# A minibinder against salmon prostamide/prostaglandin F synthase

The starting design was a helical minibinder of 77 residues, set against prostamide/prostaglandin F synthase from Atlantic salmon (Salmo salar). Every structure and binding effect described here was computed rather than measured.

Target sequence: MAKIELKPVGTNLLKSVSGESVELQSLWRDKPVVLFFLRRFGCQVCRWTAAEISKLEPDLTAHGIALVGIGPEETGLKEFKEGGFFKGDLYIDEKKQCYKDLGFKRYTALSVVPAALGKKIREVTTKAKAQGIQGNFTGDLLQSGGMLIVAKGGEKVLLHFVQDSPGDYVPLEDISKALDISANVQAGERPQCNDDVCTR

Starting binder sequence: SQAEEDLEFLLTSARVVLNLADIIDREAEEAGGGEGDRKRALARKFRRAAREAVLHHARTPMSEDQIVAFLVDFLNQ

Structure prediction before any mutation:
Amino acid sequence: MAKIELKPVGTNLLKSVSGESVELQSLWRDKPVVLFFLRRFGCQVCRWTAAEISKLEPDLTAHGIALVGIGPEETGLKEFKEGGFFKGDLYIDEKKQCYKDLGFKRYTALSVVPAALGKKIREVTTKAKAQGIQGNFTGDLLQSGGMLIVAKGGEKVLLHFVQDSPGDYVPLEDISKALDISANVQAGERPQCNDDVCTR
Amino acid sequence: SQAEEDLEFLLTSARVVLNLADIIDREAEEAGGGEGDRKRALARKFRRAAREAVLHHARTPMSEDQIVAFLVDFLNQ
């Protein structure tokens, strides 16, 4: 159910890694875009999810689709970039206004305990540990994230995913399906990948 | 081993709770007054929950689900 009105949220300002202010809607002006909204740059499961989404980057580029990550604050951005977790462009929503407009959850300290220790995040943490992905507790522990996929020019919301718990993520198949490239990808084998590194 | 994995989860969970206590204390400073006092009391409760979970586990080892239930139950009292 996509009840998001793109015009209001599209005018929200983001900060680029160089400090430039850009409108969110500029990111879908010329091509479709996958927008991954992180909880925190230090979040172990966010880093794992970023690396998983990045496996699609060659296919997204081949289809003229942009891959973008948005964080709720600059804390941990440098370390996140240096760790190589994400292959898309990165921006900061300093006011968290996009997070609010897109309905991403904000926990209280009491409500986040069962969520942060839940089975879903434990499952992803196990996968992250197996891949040598680490995290920390810097930043806003109470902010949740999600994903927004928008057609070129803002014509249509192709996917609006709101995390229900900290371990939640969109499977790569669902991203491909939302972009209408899943028919080609699901039918054929992807380039040979060794978990997180692909060769063509 | 399972015992080592449960202990690791306990210590990680305690760290999460302690970091939340620190967040609550920062919010208390911003709020001030009676609201600040209530938040500081809540932060102390979070720190107690972490300590008590570690002490309980030492006497009666807990599974991951039991650790979460212990912390949630403690904090809701």

The binder covered a largely hydrophobic helical stretch of the target, from A109 to L117, and a neighbouring loop bearing F137 and L141. Its first helix spanned both features, while its second and third helices met the helical stretch. Acidic binder side chains paired with the target's K119, R122 and K129. Each round made one mutation in the best design so far and was judged against that design.

## The second and third helices

Round 1 introduced D65W, and the prediction was much looser binding. On the third helix, D65 had formed salt bridges with the target's K119 and R122, whereas tryptophan found no lasting partner. Target F137 also exchanged its contact with binder N19 for one with T12. Removing a carboxylate from beside two positive side chains was the likely cost, and D65 was retained.

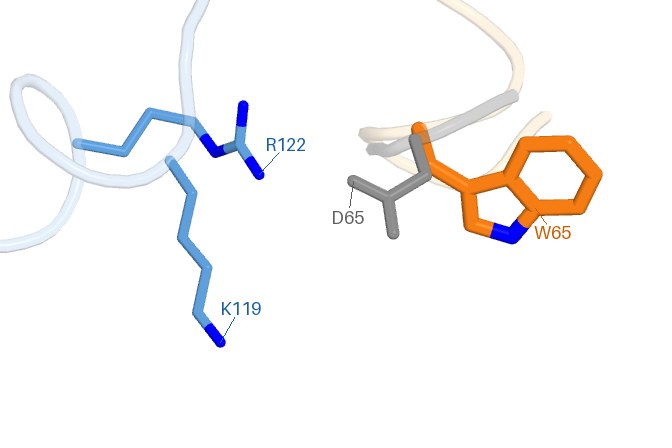
D65W is shown with target K119 and R122, with the old side chain in gray, the new one in orange and the target's residues in blue. Throughout, dashed lines are the polar contacts of just the one model drawn; the text goes by what most predictions agree on, which may be fewer bonds.

In round 2, F46K was expected to weaken the complex severely. From the second helix, the phenylalanine had rested against target A109 and L110. The lysine variant could not be placed reliably on the target, so its contacts were unknown. A charged group was presumably a poor replacement for a ring on this nonpolar patch, and the mutation was dropped.

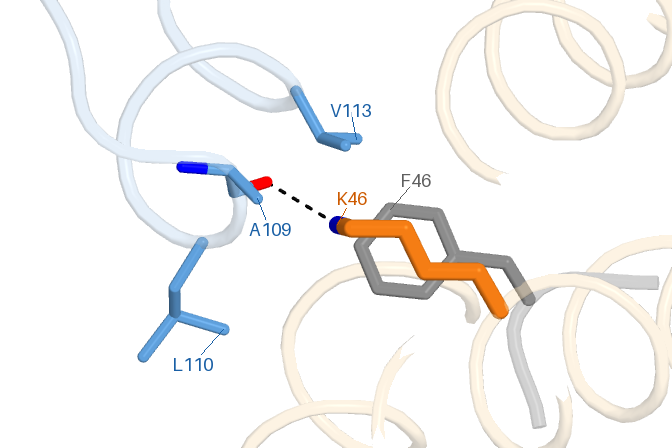
F46K is shown with target A109, L110 and V113.

Per the model, E64W in round 3 probably left recognition of the target intact. The third-helix glutamate had both lain against target R122 and formed a salt bridge with it. Tryptophan kept only the packing, and the contacts of binder F9 with target L117 and binder L75 with target V113 lapsed. This salt bridge appeared more dispensable than those of the adjacent D65. With nothing gained, E64 stayed.

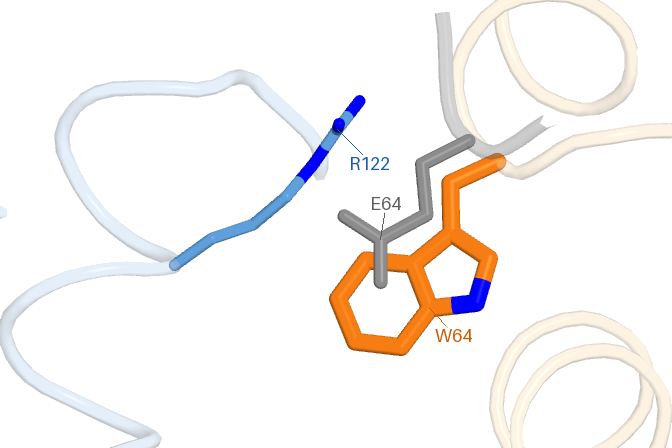
E64W is shown beside target R122.

When round 4 introduced V72M, predicted binding held steady. Valine on the third helix had touched target P114, and the longer methionine reached V113 as well. Binder N19, L20 and I23 also picked up target L141, A109 and L142, respectively. The wider contact brought no clear benefit, and V72 was kept.

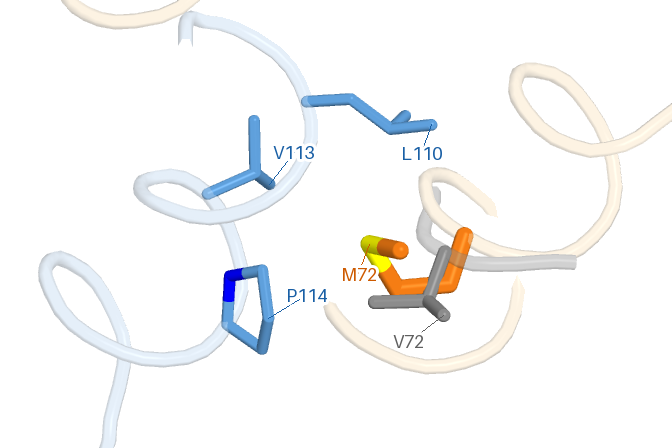
V72M is shown with target L110, V113 and P114.

## The first helix along the hydrophobic surface

L18E, in round 5, was expected to leave the complex essentially unchanged. Neither leucine nor glutamate made a persistent target contact at this first-helix position, which probably explained why a charge was tolerated. Binder F9 lost touch with target L117, and binder F46 with target L110, without evident penalty. The mutation was not carried forward.

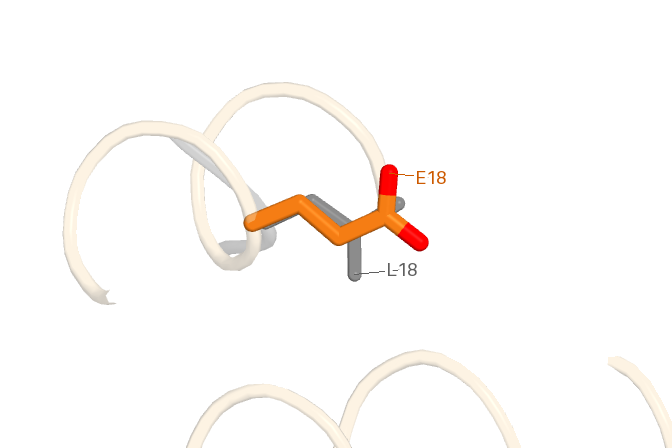
L18E is shown with no target residue near enough to be drawn.

Per the model, L20M in round 6 greatly impaired recognition. Both side chains lay against target V112 and L141, where the helical stretch met the loop, and binder V17 even gained a contact with target V113. The contacts did not explain the loss. The flexible, unbranched methionine may have fitted the space less well, and leucine remained.

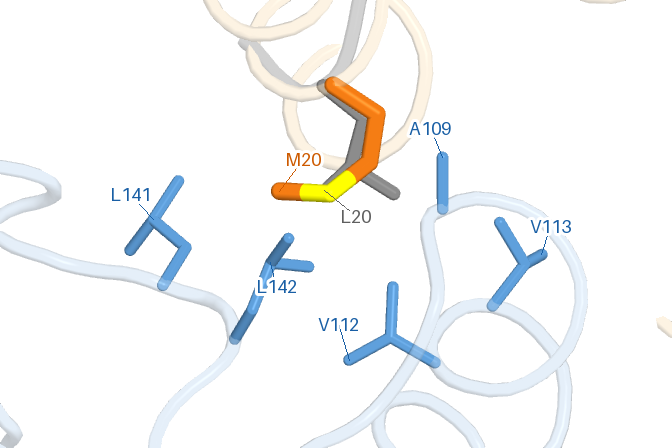
L20M is shown among target A109, V112, V113, L141 and L142.

With F9A in round 7, computed binding became far looser. The ring, early in the first helix, had covered target L117 and R122, but alanine only grazed R122. Contacts shifted widely: binder V16 moved from target F137 to L117, binder L20 lost target L141, and binder D65 lost its bridge to target K119. New contacts made by binder F46 and L75 did not compensate. The bulk of F9 seemed to help seat the whole binder, and it was retained.

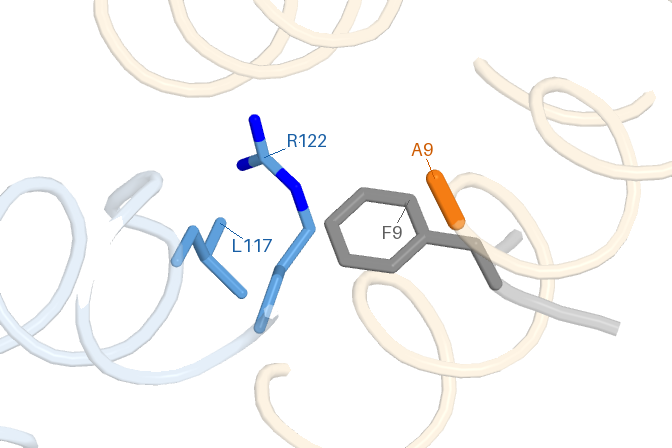
F9A is shown with target L117 and R122.

In round 8, L20I was expected to leave the complex about as stable as before. Isoleucine preserved the contacts with target V112 and L141 and added A109. Among other changes, binder E27 formed a salt bridge with target R106. Set beside the methionine result, this suggested a preference for branched aliphatic side chains at position 20. The best design so far kept its leucine.

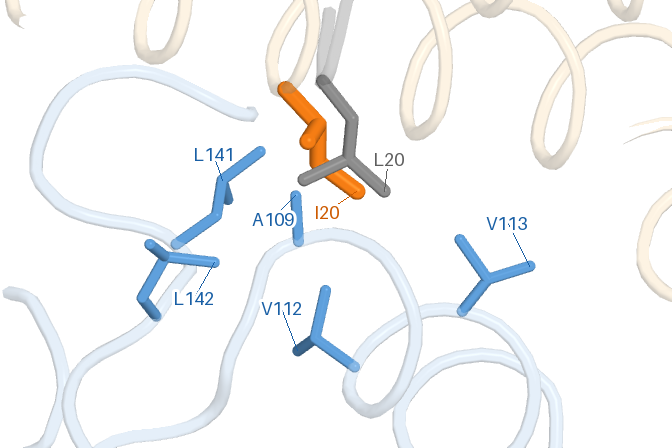
L20I is shown among target A109, V112, V113, L141 and L142.

According to the model, N19A in round 9 enhanced recognition. Asparagine on the first helix had leaned on target F137, while alanine only brushed F137 and L141, so added contact was not the explanation. Alanine favors helices and avoids placing a polar amide against nonpolar groups, and either property might have helped. The N19A variant became the best design so far.

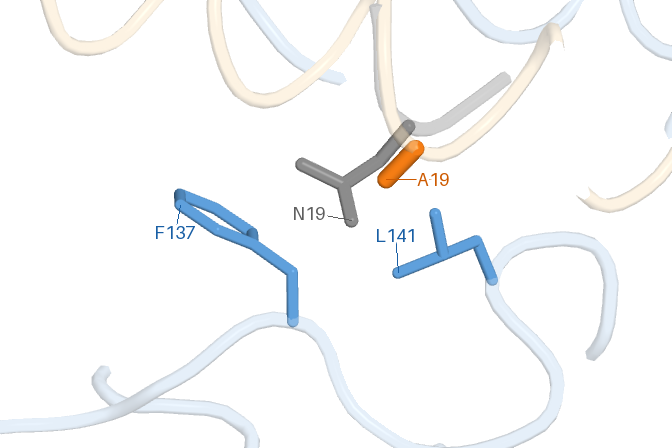
N19A is shown with target F137 and L141.

Round 10 added S13V to that design, and much looser binding was predicted. Serine and valine both touched target L117. With valine, however, binder F9, R15 and E64 lost their packing against target L117, F137 and R122, respectively, although binder L20 gained target A109. The branched side chain may have been too bulky for a close approach, even to a hydrophobic partner. S13 stayed.

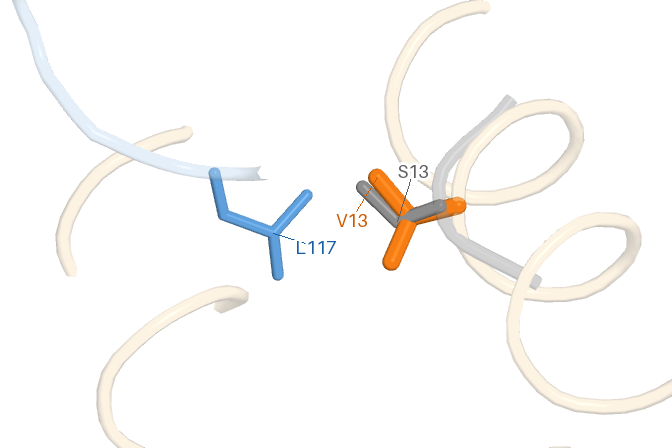
S13V is shown beside target L117.

F9M, in round 11, was expected to weaken the complex slightly. Methionine reached target L117 and R122 as phenylalanine had, while binder T12 gained target F137 and binder I23 gained target L142. A long nonpolar chain apparently supplied most of what alanine had lacked, though a flat ring may have suited the leucine and arginine better. F9 was again retained.

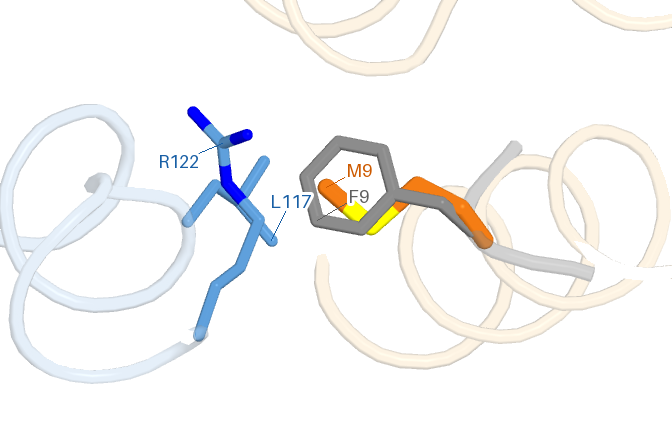
F9M is shown with target L117 and R122.

## The target loop and the surface around R122

Per the model, I23Q in round 12 improved recognition. Isoleucine, late in the first helix, had made a nonpolar contact with target L141. Glutamine formed hydrogen bonds to target D140 and the backbone of L141, and lay against D140 and L142. Binder A19 also settled onto target F137, and binder E27 paired with target R106. The amide plausibly satisfied polar groups in the loop that a hydrocarbon could not. I23Q was carried forward with N19A.

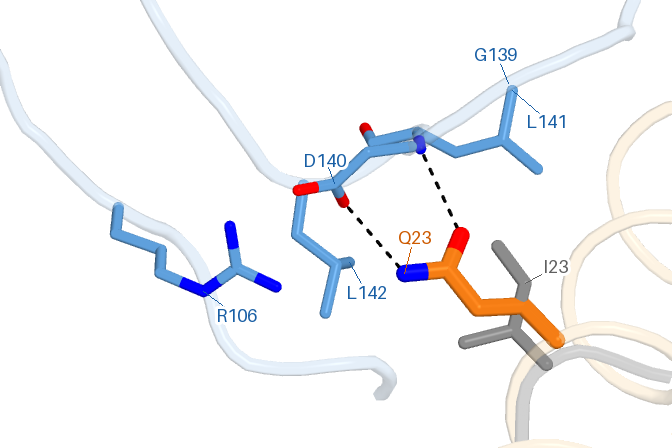
I23Q is shown with target R106, G139, D140, L141 and L142.

When F9W was introduced in round 13, computed binding stayed level. The indole met target L117 and R122 just as the phenyl ring had. Binder V16 gained a contact with target L117, and binder Q23 lost its packing against target D140. Either aromatic ring seemed to provide enough surface, and phenylalanine remained.

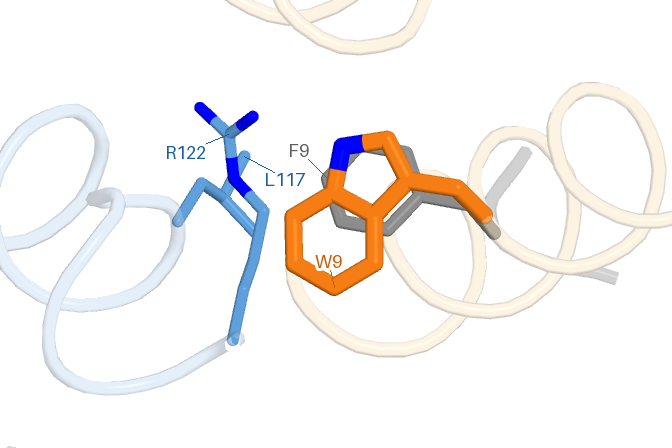
F9W is shown with target L117 and R122.

In round 14, V16F was expected to strengthen the complex. From the middle of the first helix, valine had reached only target F137. Phenylalanine extended to target V112, V113, A116, L117 and L141 as well. Binder T12 gained target F137, while binder F46 lost target V113. A larger hydrophobic side chain probably filled the space between helix and loop better, and V16F joined the best design so far.

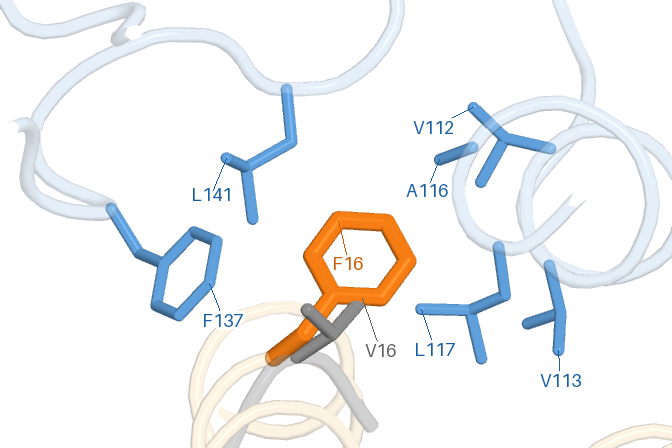
V16F is shown among target V112, V113, A116, L117, F137 and L141.

The model indicated that E64K, in round 15, probably preserved recognition. Lysine gave up the salt bridge to target R122 but still lay alongside that residue. Since tryptophan had also been tolerated here, the charge at position 64 seemed to matter little. The mutation was not adopted.

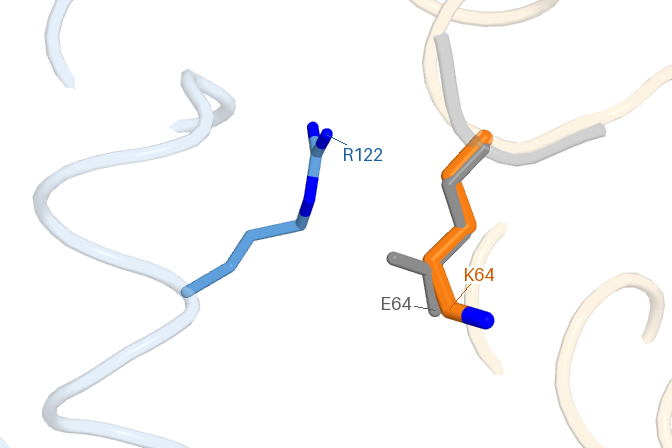
E64K is shown beside target R122.

Round 16 introduced F16I, and predicted binding was about the same. Of the ring's target partners, isoleucine kept only F137. Binder F46 regained target V113, while binder T12 lost target F137 and binder D65 its bridge to target K119. The contacts did not account for the even result, which cautioned against crediting the earlier gain to the ring's broad reach. Hydrophobic bulk somewhat beyond that of valine may have sufficed. F16 was kept.

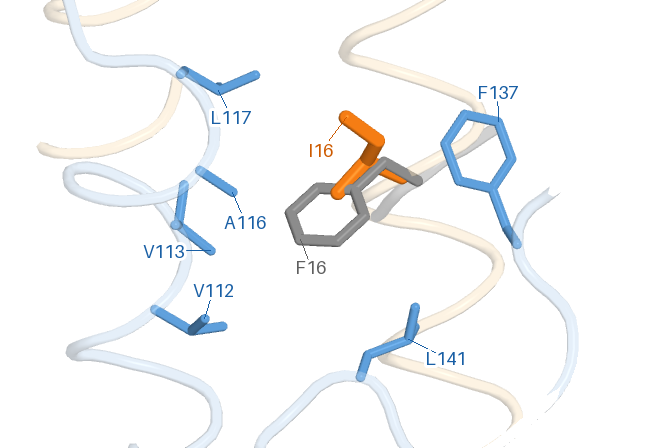
F16I is shown among target V112, V113, A116, L117, F137 and L141.

## The interface as a whole

The best design overall was N19A/I23Q/V16F. It was predicted to bind far better than the starting design, and its interface was modelled with confidence.

Final binder sequence: SQAEEDLEFLLTSARFVLALADQIDREAEEAGGGEGDRKRALARKFRRAAREAVLHHARTPMSEDQIVAFLVDFLNQ

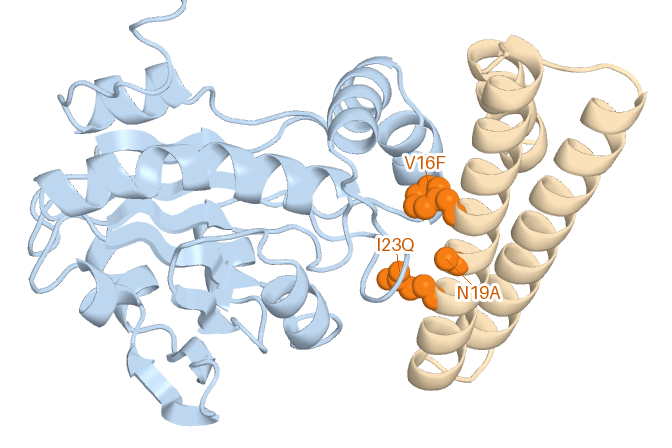
The whole final complex is shown with the target in pale blue, the binder in pale orange and the side chains that differ from the start as orange spheres.

The predictions favored a binder whose first helix laid well-fitted nonpolar side chains across the target's helical stretch and loop. That meant an aromatic ring at position 9, phenylalanine or isoleucine at 16, and leucine or isoleucine at 20. Between them, the small residues S13 and A19 fared best, while glutamine at 23 offered hydrogen bonds to the loop around target D140. On the other helices, the predictions favored keeping the hydrophobic F46 and the acidic D65, the latter facing target K119 and R122.

Binder positions 18, 64 and 72 tolerated the replacements tried without benefiting from them. The changes to avoid, by these predictions, were trimming position 9 to alanine, enlarging 13 to valine, placing methionine at 20 or lysine at 46, and trading the carboxylate at 65 for tryptophan.